The target is the molybdopterin synthase sulfur carrier subunit from Gammaproteobacteria.

Target sequence: MTITILFFAQTRERLQCSQLEWPLEQSMDVRSLIETLIAQHPHWKDILHEKLLCAVNQTLVDPLHILNAGDEVAFFPPVTGG

Starting binder: PSARDRRLAREFRELYADLRGVTVENAERRLEEGKEKYKRLVKEARGNPRFQRNVEQGQFEFLRAMLRAGYTNGDADRFFEEVFQ

Predicted structure:
Amino acid sequence: MTITILFFAQTRERLQCSQLEWPLEQSMDVRSLIETLIAQHPHWKDILHEKLLCAVNQTLVDPLHILNAGDEVAFFPPVTGG
Amino acid sequence: PSARDRRLAREFRELYADLRGVTVENAERRLEEGKEKYKRLVKEARGNPRFQRNVEQGQFEFLRAMLRAGYTNGDADRFFEEVFQ
């Protein structure tokens, strides 16, 4: 059982990763997913700890949203310059 | 919610639907039309926390539409720089 993780915009470029398949062996929320990703890719820590927006199946969610098998999870930085 | 707020919310939803119809063949025209509409909606939503989620959803809709149509992340960066000057 897996989810598909997508990275867009500057997040994609800085991680040098556009997509990966991720095993979802237990229930977890988006926040926990980020920490698990950092645990397996420690060099991503500073990038993934920045403020990121998350969409699950094309709809924005908050960090406590629970993930399910087959979900498409997209991360991208907010465009808040002003 | 005011009549202005209802119109603004409706126009955001219409934008999302338009962007989901972007194809390689129509991307140049549809993305340009969508950009002009999004710029206006973002300006009208400025400073109103009620519409923060709508602005963020619009950002995602453009990113996904551009990716599907073969645009680069650099293209997206320039696009949003113009929108959010």

All structures and binding outcomes here are predictions from a model of the interface, and none has been measured.

## Candidate 1: position 60

Phe60Ile, in the binder's third helix, makes the design far less likely to bind, by the model. In the starting design, Phe60 rests against the target's Phe8, Ala55, Gln58, Ala74 and Phe76, a mostly nonpolar patch formed largely by strands. With isoleucine, the model cannot place the binder confidently. Hydrophobicity alone seems insufficient: a smaller, branched side chain probably cannot cover the surface that the flat ring does. The starting design remains the running best.

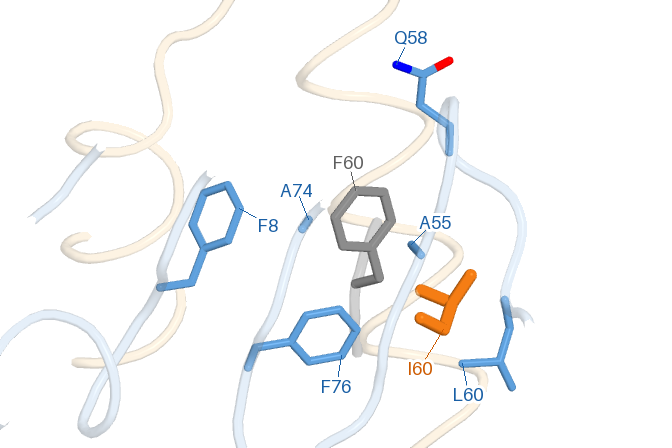
Phe60Ile is shown with the target's Phe8, Ala55, Gln58, Ala74 and Phe76, with the old side chain in gray, the new one in orange and target residues in blue. Here and below, any dashes link polar atoms that lie close in one sampled model; a bond that most other predictions lack is treated as absent in the text.

## Candidate 2: position 20

Predicted affinity is lower with Arg20Ser, in the first helix. The arginine only grazes the target's Gln58, yet the serine variant has no reliable pose. So faint a contact does not explain the loss, and Arg20 stays.

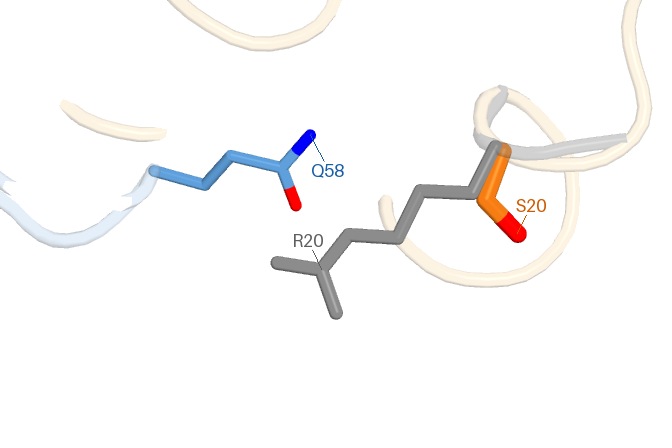
Arg20Ser is shown near the target's Gln58, with the variant laid onto the earlier design's pose.

## Candidate 3: positions 30 and 53

The calculation disfavors Arg30Leu/Arg53Ala. Arg30, in the binder's second helix, has no steady contact with the target. Arg53, in the third, lies against the target's Leu60 and hydrogen bonds to its backbone. Alanine lacks both the reach and the donor groups for that role, which may be why the variant's placement is uncertain, although an effect of Leu30 on the fold cannot be excluded. Neither substitution is kept.

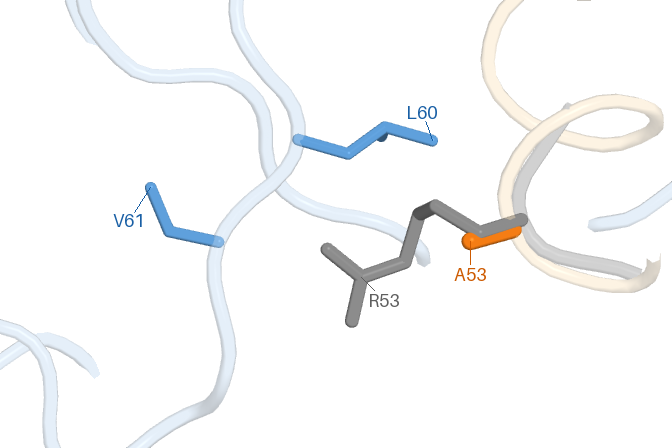
Arg53Ala is shown beside the target's Leu60 and Val61.

## Candidate 4: positions 63 and 68

With Leu63Gln/Arg68Pro, both in the third helix, the design is less likely to bind, by the model. Leu63 normally touches the target's Phe8 and Phe76, while Arg68 makes no lasting contact. No dependable pose emerges for the variant. Glutamine brings a polar amide to an aromatic surface, and proline can disrupt the helix that holds much of the interface. Either could be responsible, and both are dropped.

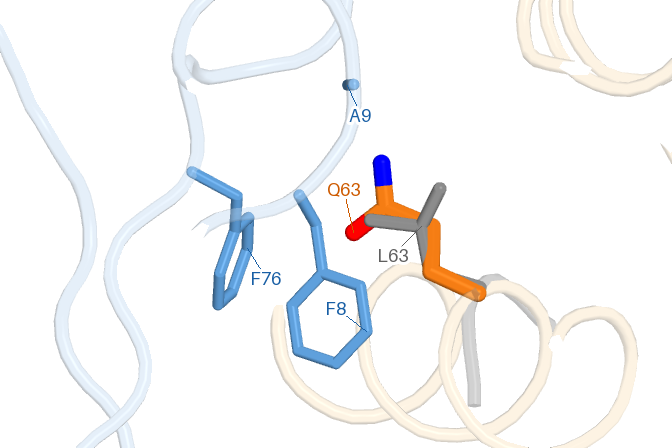
Leu63Gln is shown with the target's Phe8, Ala9 and Phe76.

## Candidate 5: position 59

Gln59Arg is strongly disfavored by the calculation. The binder's Gln59, in the third helix, contacts the target's Phe76 and Val79 and hydrogen bonds to the backbone of Pro77 and Val79, at the start of the target's C-terminal tail. Arginine leaves the model unsure where the binder sits. It can donate hydrogen bonds too, but its length and charge may fit poorly where a compact, neutral amide meets the backbone. Gln59 is retained.

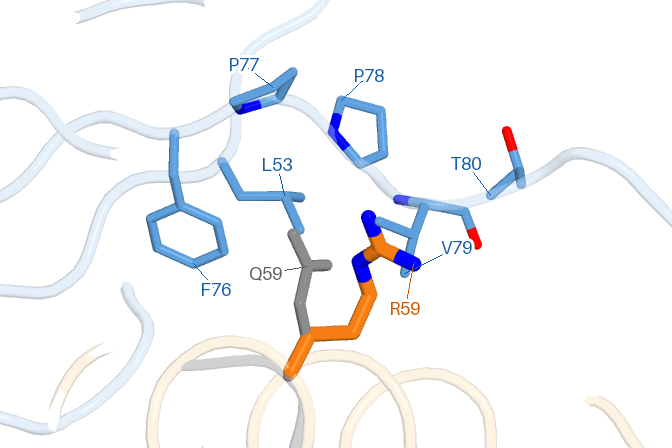
Gln59Arg is shown with the target's Phe76, Pro77, Pro78 and Val79, with the variant laid onto the earlier design's pose.

## Candidate 6: position 59

Gln59Lys gives a much lower predicted affinity than the running best and is set aside. Again there is no trustworthy pose to replace glutamine's backbone hydrogen bonds. Lysine is slimmer than arginine, so the bulk of the guanidinium group is unlikely to be the whole problem. Both results suggest that a long, positive side chain is a poor replacement for the amide beside the target's Phe76 and Val79.

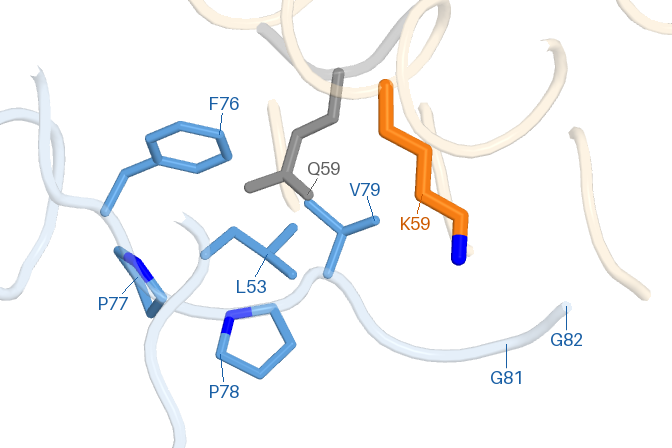
Gln59Lys is shown among the target's Leu53, Phe76, Pro77 and Val79.

## Candidate 7: positions 59 and 60

The model rates Gln59Tyr/Phe60Trp as less likely to bind. Glutamine's bonds to the target's tail and phenylalanine's fit on the nonpolar patch give way to an unresolved binding position. Larger rings side by side may crowd the surface, and tyrosine cannot reproduce the amide's geometry. Their separate effects are unknown, and the starting design is still the running best.

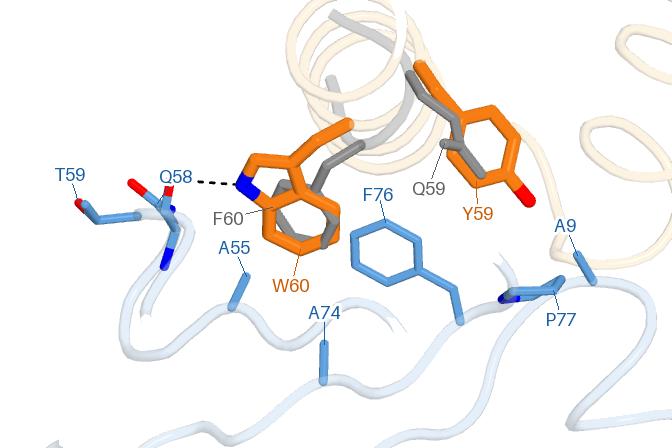
Gln59Tyr/Phe60Trp is shown with the target's Ala55, Gln58, Ala74, Phe76 and Pro77.

## Candidate 8: position 57

Gln57Arg, in the third helix, lowers predicted affinity. The binder's Gln57 hydrogen bonds to the backbone of the target's loop residues Gln58 and Leu60, whereas the arginine variant cannot be positioned with confidence. An amide can both donate and accept hydrogen bonds, while arginine's side chain only donates and is longer. It probably matches this backbone less well, and Gln57 stays.

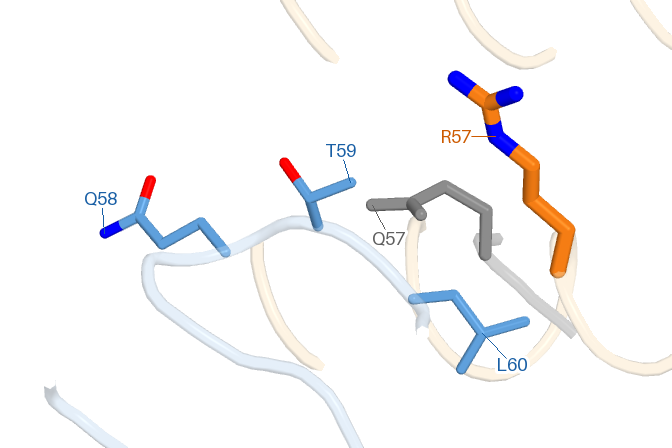
Gln57Arg is shown against the target's Gln58, Thr59 and Leu60.

## Candidate 9: position 64

Arg64Leu is disfavored by the calculation and is not carried forward. From the third helix, Arg64 lies along the target's Gln58 and forms a salt bridge with Glu72. The leucine variant yields no convincing pose. A short, nonpolar side chain plausibly suits this polar border of the patch less well than a long, charged one.

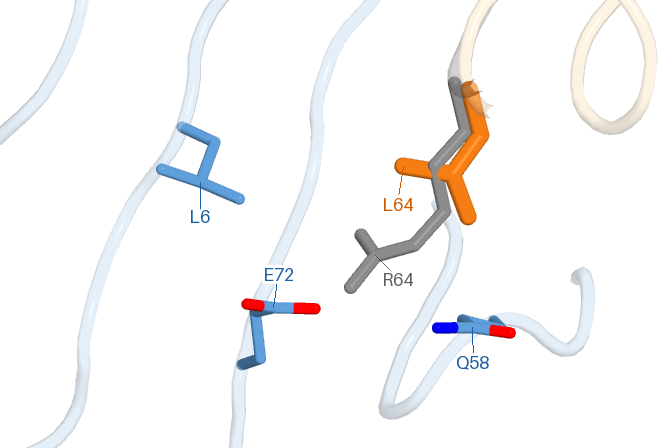
Arg64Leu is shown near the target's Leu6, Gln58 and Glu72.

## Candidate 10: positions 56 and 71

Glu56Leu/Tyr71Arg makes the design more likely to bind, by the model, and becomes the running best. Glu56, in the third helix, touched the target's Leu53. Leucine keeps that contact and also reaches the target's Leu60, a reasonable nonpolar match. Position 71, in a binder loop, has no steady target contact as either tyrosine or arginine.

Other contacts shift as well. The binder's Arg64 now meets the target's Phe8 and its Leu67 meets Arg12, while its Arg53 stops leaning on Leu60. Because the substitutions arrive together, neither can take the credit on this result alone.

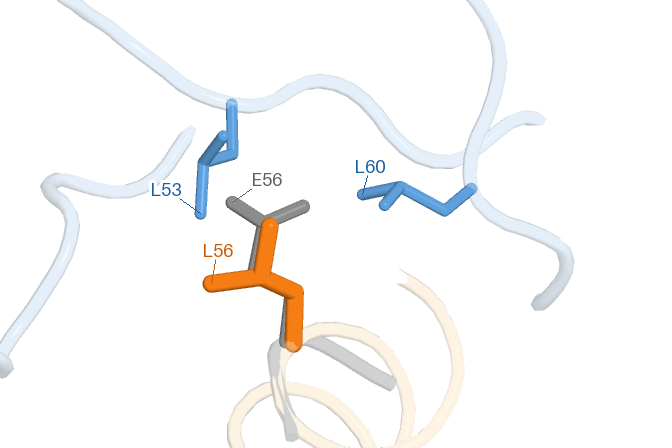
Glu56Leu is shown with the target's Leu53 and Leu60.

## Candidate 11: position 67

Predicted affinity is higher with Leu67Asp, near the end of the third helix. Leucine rested against the target's Phe8 and Arg12. Aspartate keeps the Phe8 contact and forms a salt bridge with Arg12, although the binder's Arg64 loses touch with Phe8. The likely lesson is that this position lies at the rim of the nonpolar patch, where pairing with a target charge is worth more than added hydrophobic surface. Asp67 joins Leu56 and Arg71 in the running best.

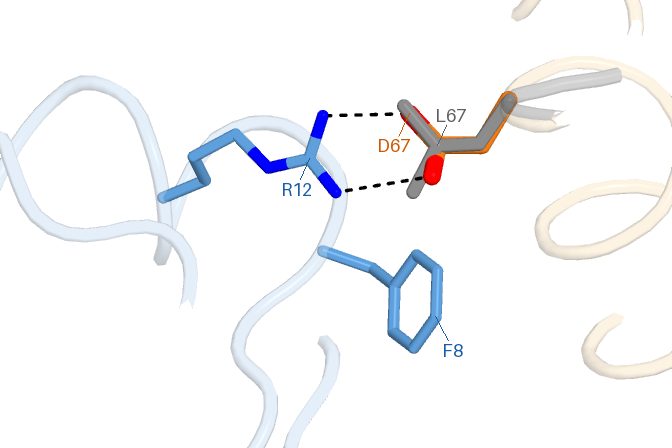
Leu67Asp is shown beside the target's Phe8 and Arg12.

## Candidate 12: position 56

Leu56Glu, which restores the starting residue, leaves predicted affinity about the same. Glutamate contacts the target's Leu53 and Leu60 just as leucine does, presumably through the nonpolar part of its side chain. The binder's Arg53 loses its hydrogen bond to the Leu60 backbone, with no evident net cost.

Leucine is therefore not needed here once Asp67 is present. That hints that Tyr71Arg contributed to the gain in candidate 10, though no direct contact explains how. The running best keeps Leu56.

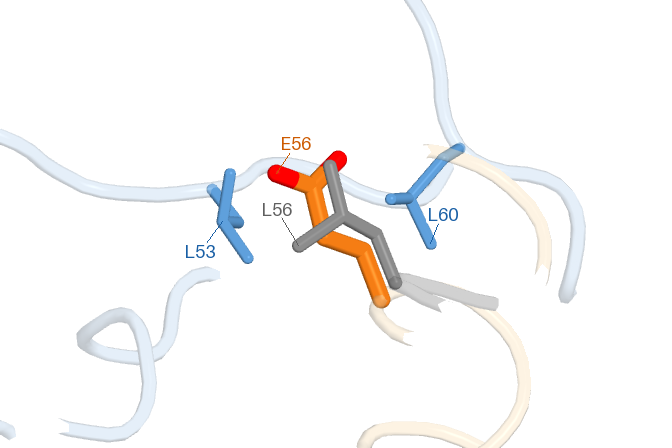
Leu56Glu is shown next to the target's Leu53 and Leu60.

## Candidate 13: position 60

The calculation heavily disfavors Phe60Glu, so the running best is unchanged. The ring's contacts with the target's Phe8, Ala55, Gln58, Ala74 and Phe76 are replaced by no credible pose at all. Burying a carboxylate on this patch would probably be costly. Since nonpolar isoleucine also fares badly, the site appears to depend on phenylalanine's shape as well as its hydrophobicity.

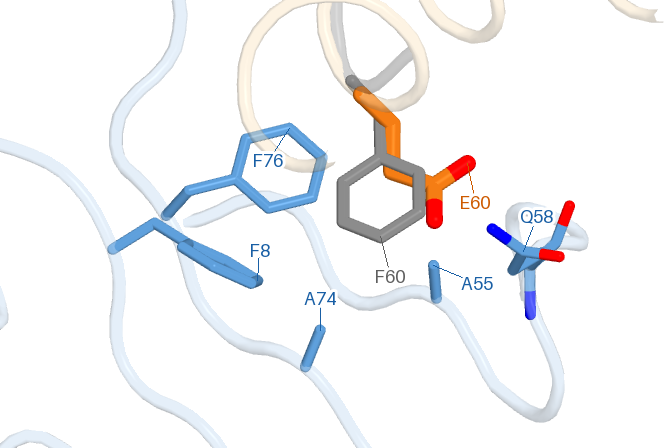
Phe60Glu is shown with the target's Phe8, Ala55, Gln58, Ala74 and Phe76.

## Candidate 14: position 61

Glu61Met, in the third helix, is favored by the calculation and enters the running best. Glutamate and methionine each only brush the target's Gln58, so the contacts do not account for the gain. Removing a charge near the interface or steadying the helix might help, but both ideas are conjecture.

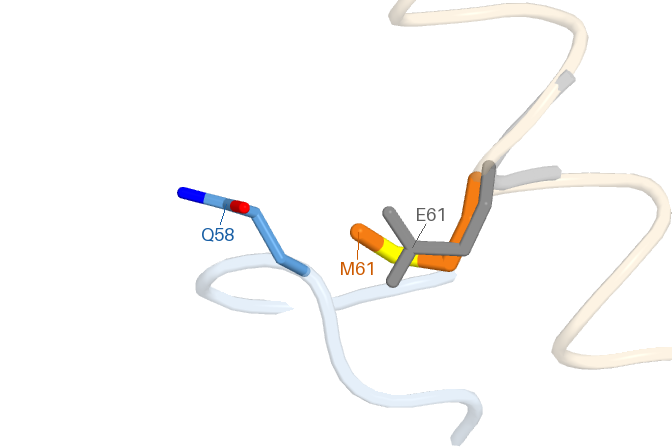
Glu61Met is shown near the target's Gln58.

## Candidate 15: positions 53 and 67

Arg53Met/Asp67Tyr is far less likely to bind than the running best, by the model. Arg53 both touches the target's Leu60 and hydrogen bonds to its backbone in the running best, and methionine keeps only the touch. Tyr67 lies against the target's Phe8, Ala9 and Arg12 and hydrogen bonds to the Ala9 backbone, but gives up the salt bridge. The binder's Leu56 also loses contact with Leu60.

Tyrosine's new contacts apparently do not make up for what is lost, though the cost cannot be divided between the substitutions. Both are discarded.

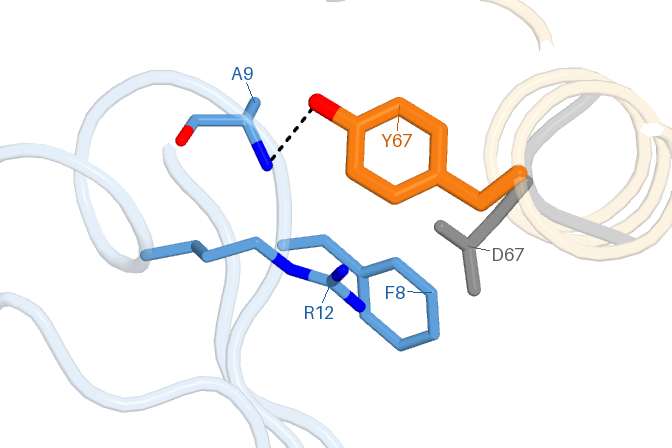
Asp67Tyr is shown with the target's Phe8, Ala9 and Arg12.

## Candidate 16: positions 64 and 67

With Arg64Leu/Asp67Tyr, predicted affinity is lower, and the pair is not kept. Leu64 preserves arginine's contact with the target's Gln58 and adds Phe8. Tyr67 touches the target's Phe8 and Arg12, again without a salt bridge.

Losing that charge pair is a plausible cause, but Arg64Leu is disfavored by itself in candidate 9 and may contribute here. In the running best, Arg64 no longer shows its salt bridge to Glu72, so that bond cannot fully explain a preference for arginine.

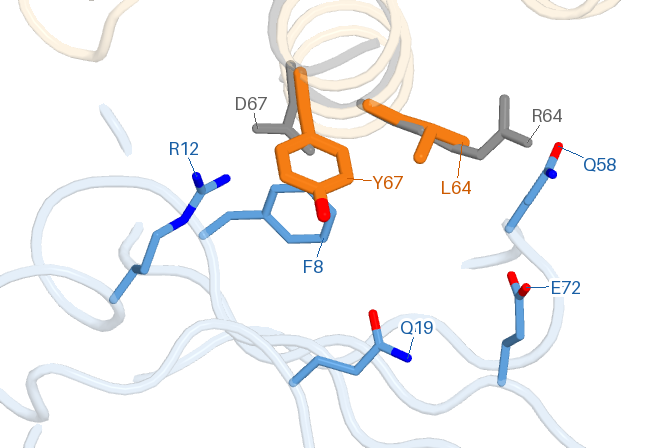
Arg64Leu/Asp67Tyr is shown with the target's Phe8, Arg12, Gln58 and Glu72.

## The resulting design

The best design overall is candidate 14, carrying Glu56Leu/Glu61Met/Leu67Asp/Tyr71Arg. Its predicted affinity is far higher than that of the starting design, and its interface is modeled with confidence.

Final binder: PSARDRRLAREFRELYADLRGVTVENAERRLEEGKEKYKRLVKEARGNPRFQRNVLQGQFMFLRAMDRAGRTNGDADRFFEEVFQ

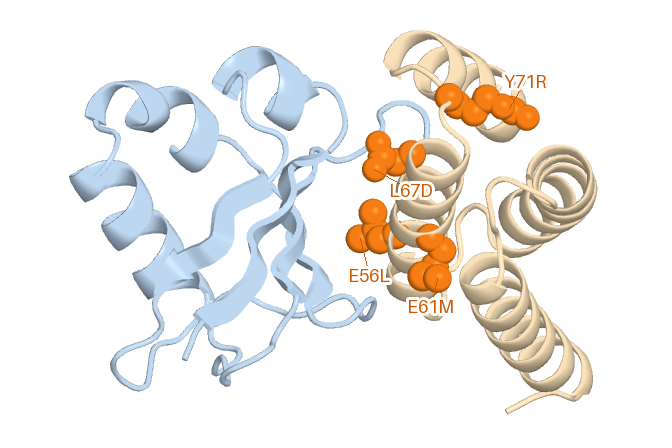
The whole final complex is shown with the target in pale blue, the binder in pale orange and the side chains that differ from the start as orange spheres.

## What this target wants

The predictions favor an interface carried by the binder's third helix, with Phe60 on the nonpolar patch around the target's Phe8 and Phe76, and Leu63 alongside it on Phe76. On the flanks, they favor neutral amides that meet target backbone: Gln57 at Gln58 and Leu60, and Gln59 at Val79. At the rim, they favor an acidic residue at position 67, paired with the target's Arg12.

The binder's Arg20 and Arg64 both contact the target's Gln58 and are best retained. So is Arg53, at the target's Leu60, though it is only replaced in pairs. Position 56 accepts leucine or glutamate, while Met61 and Arg71 belong to favored designs for reasons the contacts leave open. In the fourth helix, Asn73 hydrogen bonds to the target's Ala9 and Glu13, and Phe80 and Phe84 cover Val79, but these positions are untested.

The calculation argues against a branched or acidic replacement for Phe60, a positive charge at 57 or 59, and leucine at 64. With less certainty, because they appear only in pairs, it also argues against larger rings at 59 and 60, glutamine at 63, proline at 68, and trading the salt bridge at 67 for tyrosine's bulk.